Fitting a nanobody to a DUF3874 domain

A protein surface that mixes oily and polar groups poses a double problem: a binder must cover the hydrocarbon while leaving nearby charges and amides with either a partner or access to water. The site considered here, on a DUF3874 domain-containing protein from Bacteroidaceae, spread such a mixture across a helix and neighboring strands. All structures and outcomes below came from computer prediction, with nothing measured at the bench.

Target sequence: MEEGVEFEVLVLQQYCEQWLPAKEVTDYTVFKTSQQIQDELSEMVDISINDITFNLLKIGFKIAINPEGKPAWMMQRR

Starting nanobody: EVQLVESGGGVVQPGGSLRLSCAASGSSISDYDLYWYRQAAGIERELIATIFSDGSTDYVDSVKGRFTISRDNSENTMYLQMNSLRAEDTGLYYCAALRFTDDSFREYWGQGTLVTVSS

Modelled complex:
């Protein structure tokens, strides 16, 4: 583990390992909002929406508007 | 709609400094999260720094301590102060502005400014 990496960020990075960034919407695209990701991780860590945004962009995930009309990360299951 | 124009790129020796500017027009950037990305030849564009609309900042490890992102909402401009430049910092530097609303996501990009760190 790198020195100075927060536990919250490590947990988020591990969460992101099960997903691939999607370039476009397909039948295999899974949408997750930043709020959904925060909620899914809340039993383990309290991570801010800003930290989720920064780290997902750093990995290469992109945002689109999901079918419910909200901004969400485009993902594809590994 | 927001239009972004980067400036300040150039050729500099290792150990040198440059200050990049990202001037916005069309609309105020005050509600936007602002980002610097860079792209070296043959590599995908990578995020290097952000300054959120609330003023908080984040950096990737490779630039932390050497680069400082800042914003001046009254000038509608974002800056990147780059110190202790290294050869691996060479590339095209892009600014970006992102804004989330309840039902939209807005994303704007500049055209890039070239930074070359060369001895």
């Amino acid at each position: 583990m790198e020195e100075g990496v927060e536990f919250e960020v490590l947990v988020l990075q591990q969460y992101c390992e099960q997903w691939l960034p999607a370039k476009e919407v397909t039948d295999y695209t899974v949408f997750k909002t930043s709020q959904q990701i925060q909620d899914e991780l809340s039993e383990m860590v309290d991570i801010s929406i800003n930290d989720i945004t920064f780290n997902l962009l750093k990995i290469g995930f992109k945002i689109a508007i999901n079918p419910e009309g909200k901004p969400a990360w485009m993902m594809q299951r590994r | 709609e927001v239009q972004l124009v980067e400036s300040g790129g150039g050729v500099v020796q290792p150990g040198g400094s440059l200050r990049l500017s990202c001037a916005a027009s069309g609309s105020s950037i005050s509600d936007y999260d602002l980002y610097w990305y860079r792209q070296a030849a043959g590599i995908e564009r990578e995020l290097i720094a952000t300054i959120f609309s609330d003023g908080s900042t984040d950096y990737v490890d490779s630039v932390k301590g050497r680069f400082t992102i800042s914003r001046d909402n009254s000038e509608n401009t974002m800056y990147l102060q780059m110190n202790s430049l290294r050869a691996e910092d060479t590339g095209l530097y892009y600014c970006a502005a992102l804004r989330f609303t309840d039902d939209s996501f807005r994303e704007y990009w500049g055209q890039g400014t070239l930074v070359t760190v060369s001895s």

Residues were numbered sequentially along each chain, without an antibody numbering scheme. Each variant was made from, and compared with, the best design so far, called the baseline.

The first variant carried Y59R in the binder's CDR2, where tyrosine grazed target F54. The change was predicted to leave affinity about the same. Arginine made equally slight contact, suggesting a peripheral position, and the starting design remained the baseline.

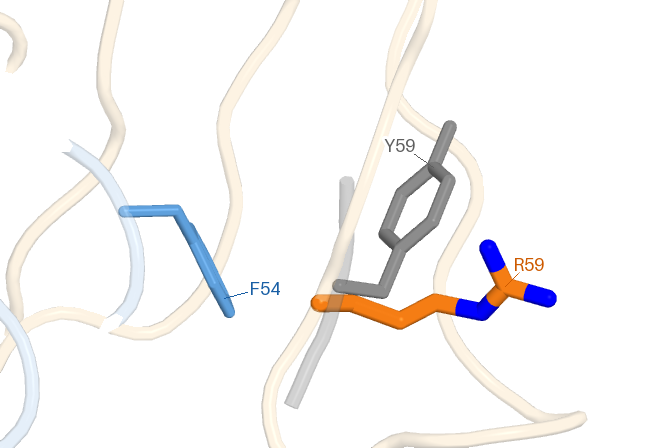
Y59R beside target F54, with the old side chain gray, the new one orange and target residues blue. Each close-up shows one of several predicted models, with close polar atoms joined by dashes; only those that persist from model to model count as bonds in the text.

F52L changed a CDR2 phenylalanine that rested against N50 and T53 of the target helix. Here predicted binding fell sharply. No reliable bound structure emerged, but leucine probably could not replace the broad, flat face of the ring.

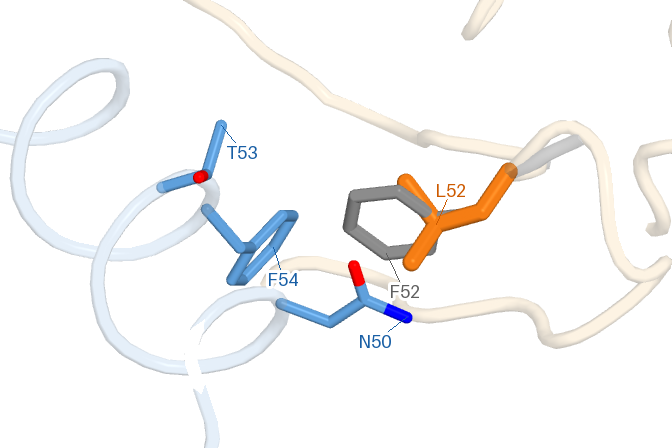
F52L overlaid on the baseline pose, with target N50, T53 and F54.

In CDR3, F105E replaced a phenylalanine lying against I63 on a target strand. Modelled binding went down steeply. The variant could not be placed with confidence, and a likely cause was the cost of drawing a carboxylate out of water to face hydrocarbon.

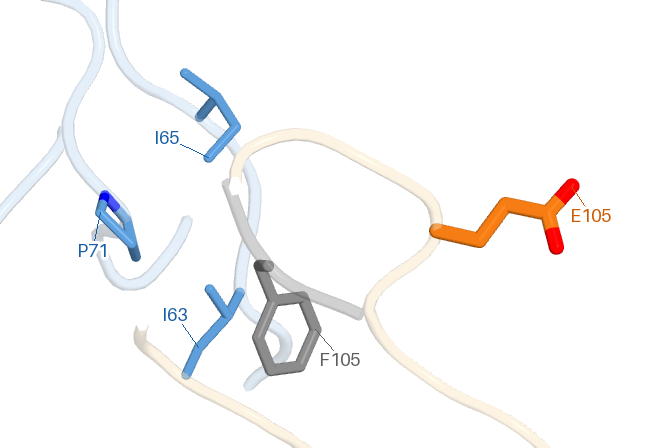
F105E overlaid on the baseline pose, with target I63, I65 and P71.

F52T exchanged the ring contacting target N50 and T53 for a small, branched alcohol. Predicted recognition deteriorated greatly. The binding geometry was uncertain, though threonine was presumably too short to cover the same stretch of helix.

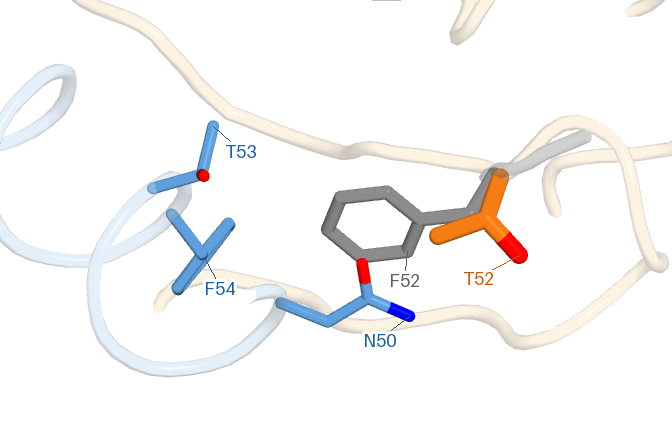
F52T overlaid on the baseline pose, with target N50, T53 and F54.

D102L altered a CDR3 aspartate that brushed target G69, K70 and P71. The variant was computed to bind about as strongly as the baseline and was not kept. Leucine skimmed the same residues, apparently too lightly for its hydrophobicity to matter.

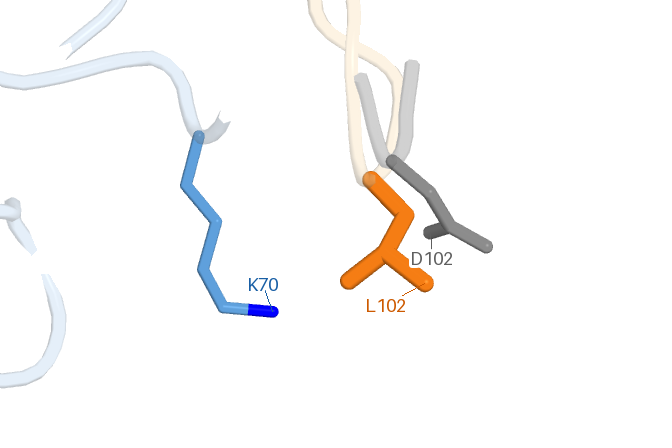
D102L near target K70.

Next door, D103G removed a side chain in slight contact with target I65 and G69. This made the nanobody a far looser predicted partner, without a dependable pose. Such light contacts did not explain the loss; glycine may have made the loop too flexible.

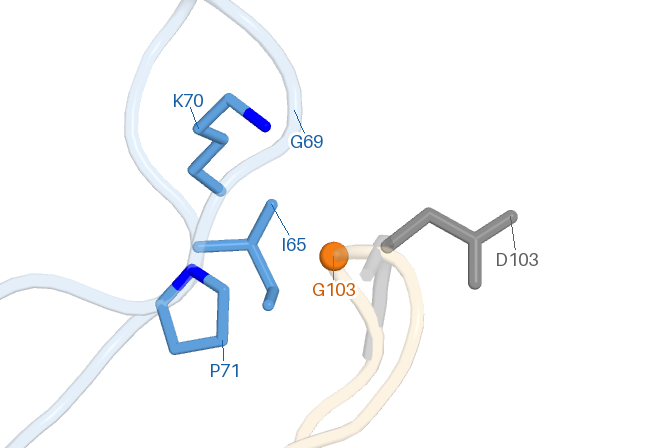
D103G overlaid on the baseline pose, with target I65, G69, K70 and P71.

S56L enlarged a CDR2 serine that just reached target N50. The change compromised predicted affinity. The bound arrangement was uncertain, but a bulky hydrocarbon may have fitted poorly beside the target's polar amide.

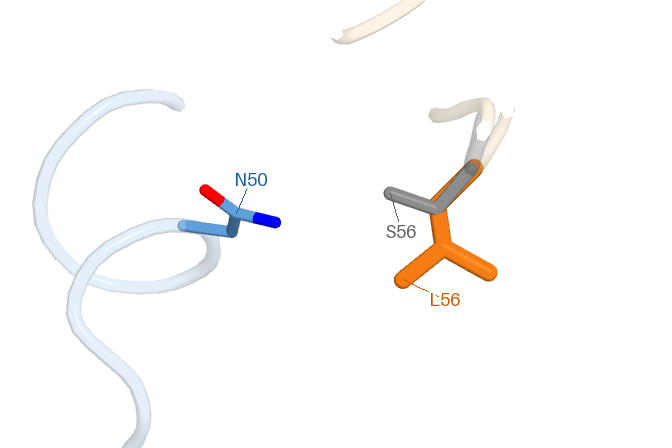
S56L near target N50.

In CDR1, Y35R replaced a tyrosine that leaned on target L57. Here computed binding dropped sharply. No trustworthy pose resulted, and a long, charged side chain was plausibly a poor neighbor for the target's leucine.

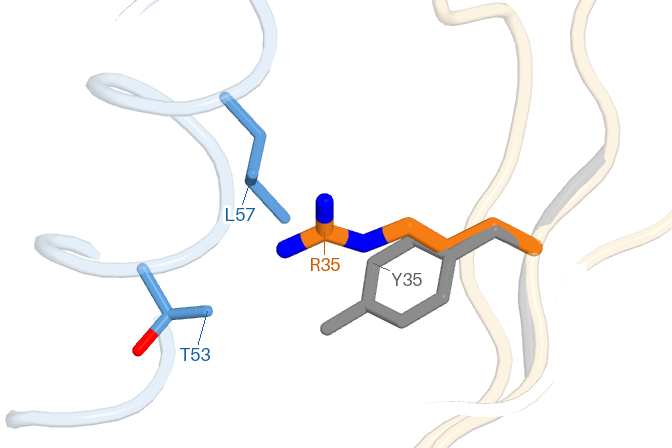
Y35R overlaid on the baseline pose, with target T53 and L57.

D58K reversed the charge of a CDR2 aspartate that lay against target F54 and close to target D51. Predicted binding went up, and this variant became the baseline. The lysine kept the F54 contact and formed a salt bridge with D51. The gain probably came from turning repulsion between two acids into attraction, while lysine's methylene groups offered a suitable surface to the target's aromatic ring.

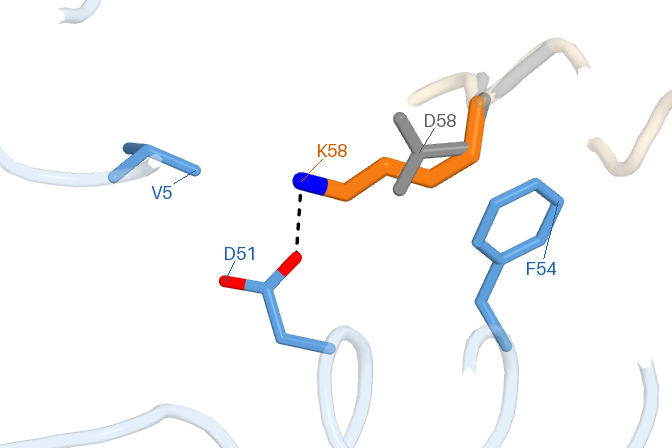
D58K with target V5, D51 and F54.

F52L was then applied to the new baseline, in which the ring still met target N50 and T53. Modelled recognition deteriorated severely. Leucine reached N50 but lost T53, and the hydrogen bond from binder D54 to target N50 also disappeared. The ring thus seemed to support a neighboring polar contact as well as making its own.

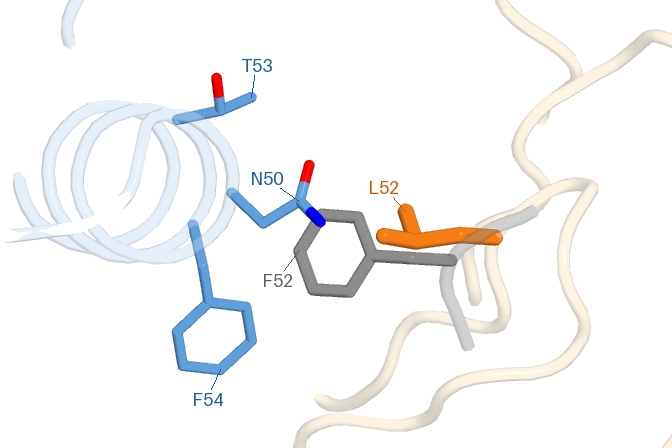
F52L with target N50, T53 and F54.

K58S shortened the binder lysine that paired with target D51 and lay along target F54. The nanobody became a much looser predicted partner and could not be positioned reliably. Serine lacked both charge and reach, so it probably gave up the packing along with the salt bridge.

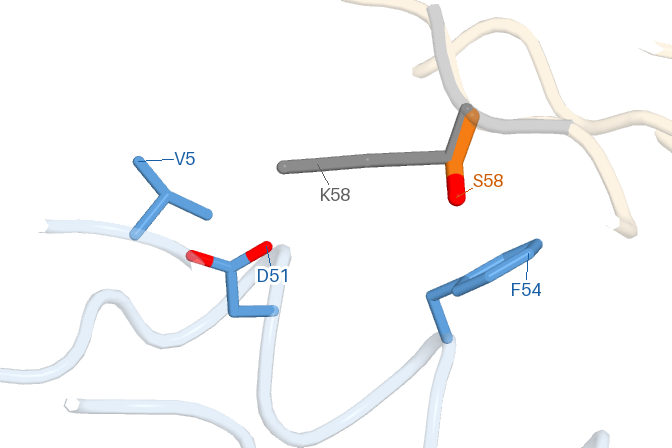
Binder K58S overlaid on the baseline pose, with target V5, D51 and F54.

F105G deleted the CDR3 ring, which in this baseline contacted target I63 and P71. The change weakened predicted affinity. Glycine only grazed target I63, I65 and P71, and new contacts from binder K58 to target D51 and binder F100 to target T53 did not compensate. As with glutamate here, lost hydrophobic cover over the strands was a likely cause.

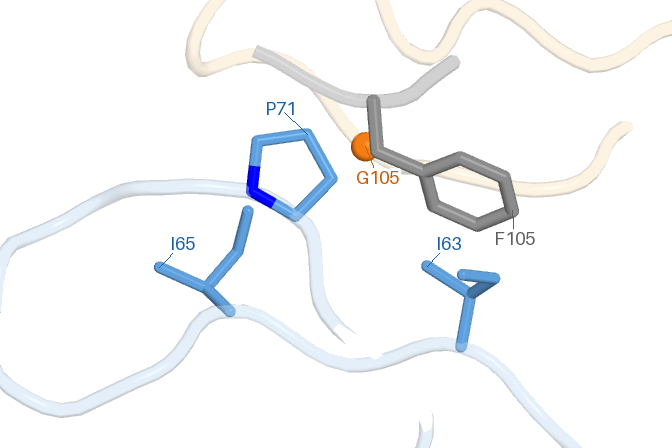
F105G with target I63, I65 and P71.

F52H put a smaller, polar ring in place of the phenyl group against target N50 and T53. Here modelled binding fell far below the baseline. Like leucine, histidine kept only N50, and binder D54 lost its hydrogen bond to that residue. Aromaticity alone was apparently insufficient, as all the replacements pointed to a need for phenylalanine's size and nonpolar face.

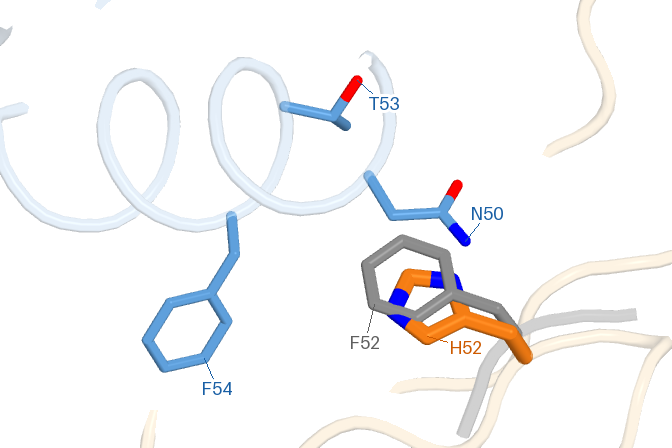
F52H with target N50, T53 and F54.

Y35H introduced the same small ring in CDR1, where tyrosine rested on target L57. Computed binding went up, and Y35H/D58K became the baseline. Histidine itself scarcely touched L57, but binder L98 now settled against it, while binder K58 gained packing with target N50 and D51. Removing bulk may have let these neighbors seat more closely, which the long arginine tried earlier would not have allowed.

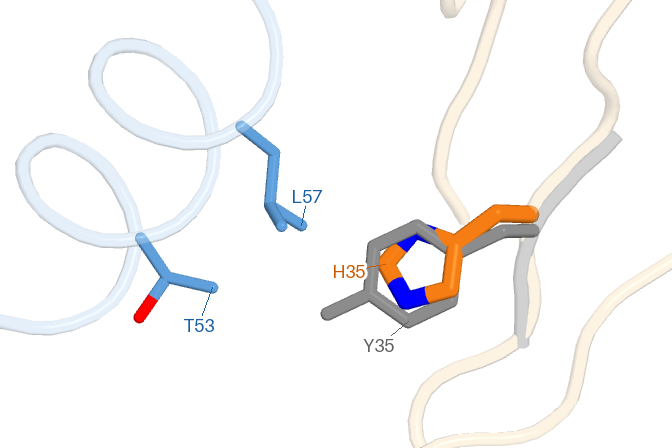
Y35H with target T53 and L57.

F100V trimmed a CDR3 phenylalanine that contacted target I63. Predicted recognition improved, and the change joined the baseline. Valine lay against target P71 instead, suggesting that a compact hydrophobic group fitted this spot more comfortably, although the exchange of contacts alone did not explain the gain.

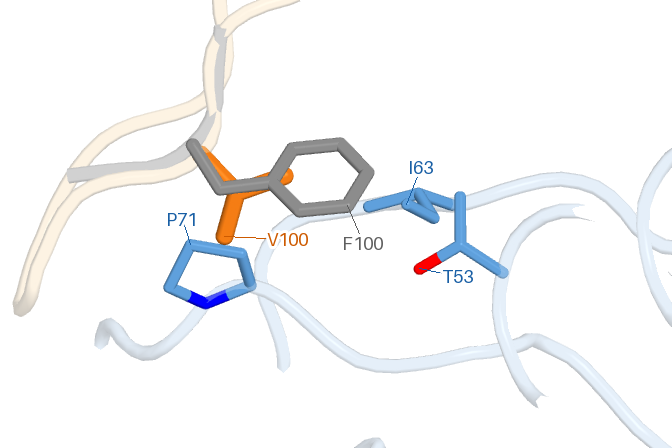
F100V with target T53, I63 and P71.

On this baseline, F52L again replaced the ring spanning target N50 and T53. The variant was predicted to bind far less strongly. Leucine once more lost T53, along with the hydrogen bond between binder D54 and target N50, so the gains elsewhere had apparently not eased the need for phenylalanine.

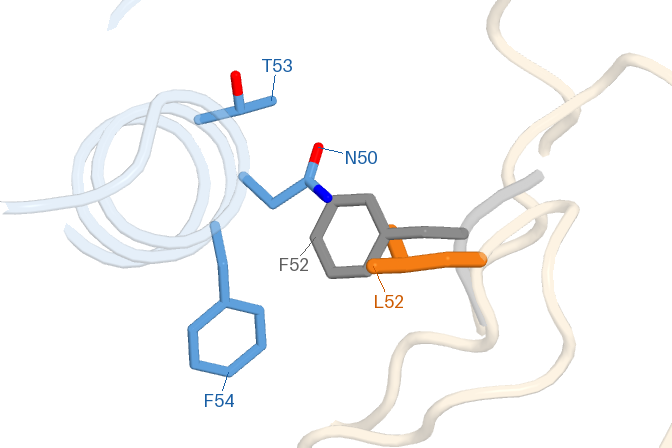
F52L beside target N50, T53 and F54.

Y59R was also revisited, with the tyrosine still at the fringe of target F54. The nanobody was an essentially unchanged partner in the prediction, and the baseline stood. Arginine made the same glancing contact, and binder K58 lost its packing against target N50, which suggested that this particular contact contributed little.

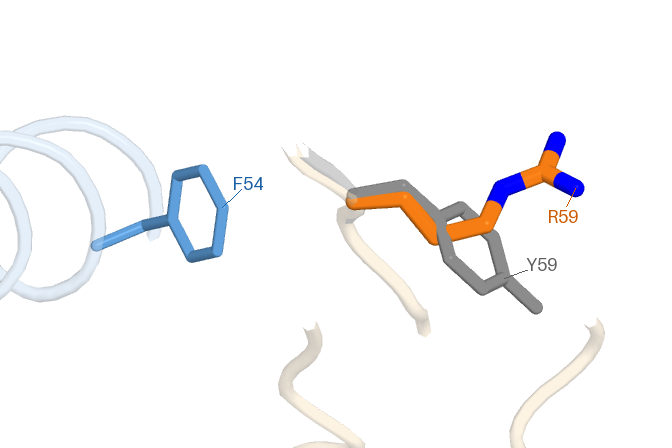
Y59R near target F54.

H35V replaced the CDR1 histidine that lightly touched target L57. The change left predicted affinity about level, and histidine was retained. Valine made no persistent target contact, supporting the idea that the earlier gain at this position came from removing tyrosine's bulk.

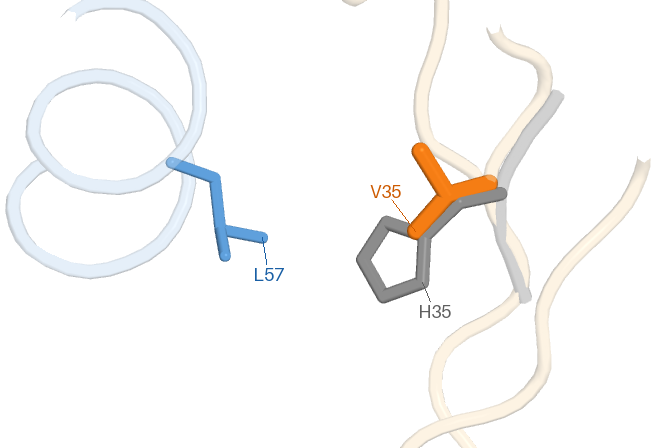
H35V near target L57.

The best design overall was Y35H/D58K/F100V, which was predicted to bind far better than the start and had a confidently modelled interface.

Final nanobody: EVQLVESGGGVVQPGGSLRLSCAASGSSISDYDLHWYRQAAGIERELIATIFSDGSTKYVDSVKGRFTISRDNSENTMYLQMNSLRAEDTGLYYCAALRVTDDSFREYWGQGTLVTVSS

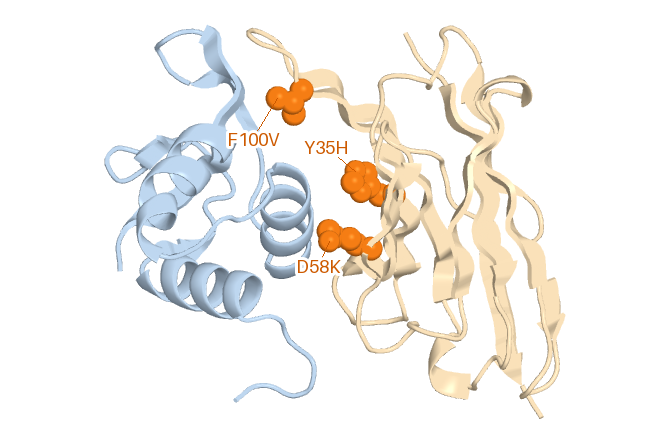
The final complex, with the target pale blue, the binder pale orange and the Y35H/D58K/F100V side chains as orange spheres.

The predictions favored a binder that gripped the target helix through CDR2. This called for phenylalanine at binder position 52 against target N50 and T53, and lysine at binder position 58 to pair with target D51 and lie along F54. The small polar binder residues D54 and S56 hydrogen-bonded to target N50. Binder L47, T50, V60 and L98, none of which was varied, together covered target F54, L57 and K58.

Over the target strands, the predictions favored a large hydrophobic ring at binder position 105 and a compact valine at 100, while binder position 35, near the helix, did best with a modest side chain such as histidine or valine. Binder positions 59 and 102 tolerated the changes tried. The features to avoid in the binder were an acid or a short side chain at 58, a smaller residue at 52, glutamate or glycine at 105, bulk at 35 or 56, and glycine at 103.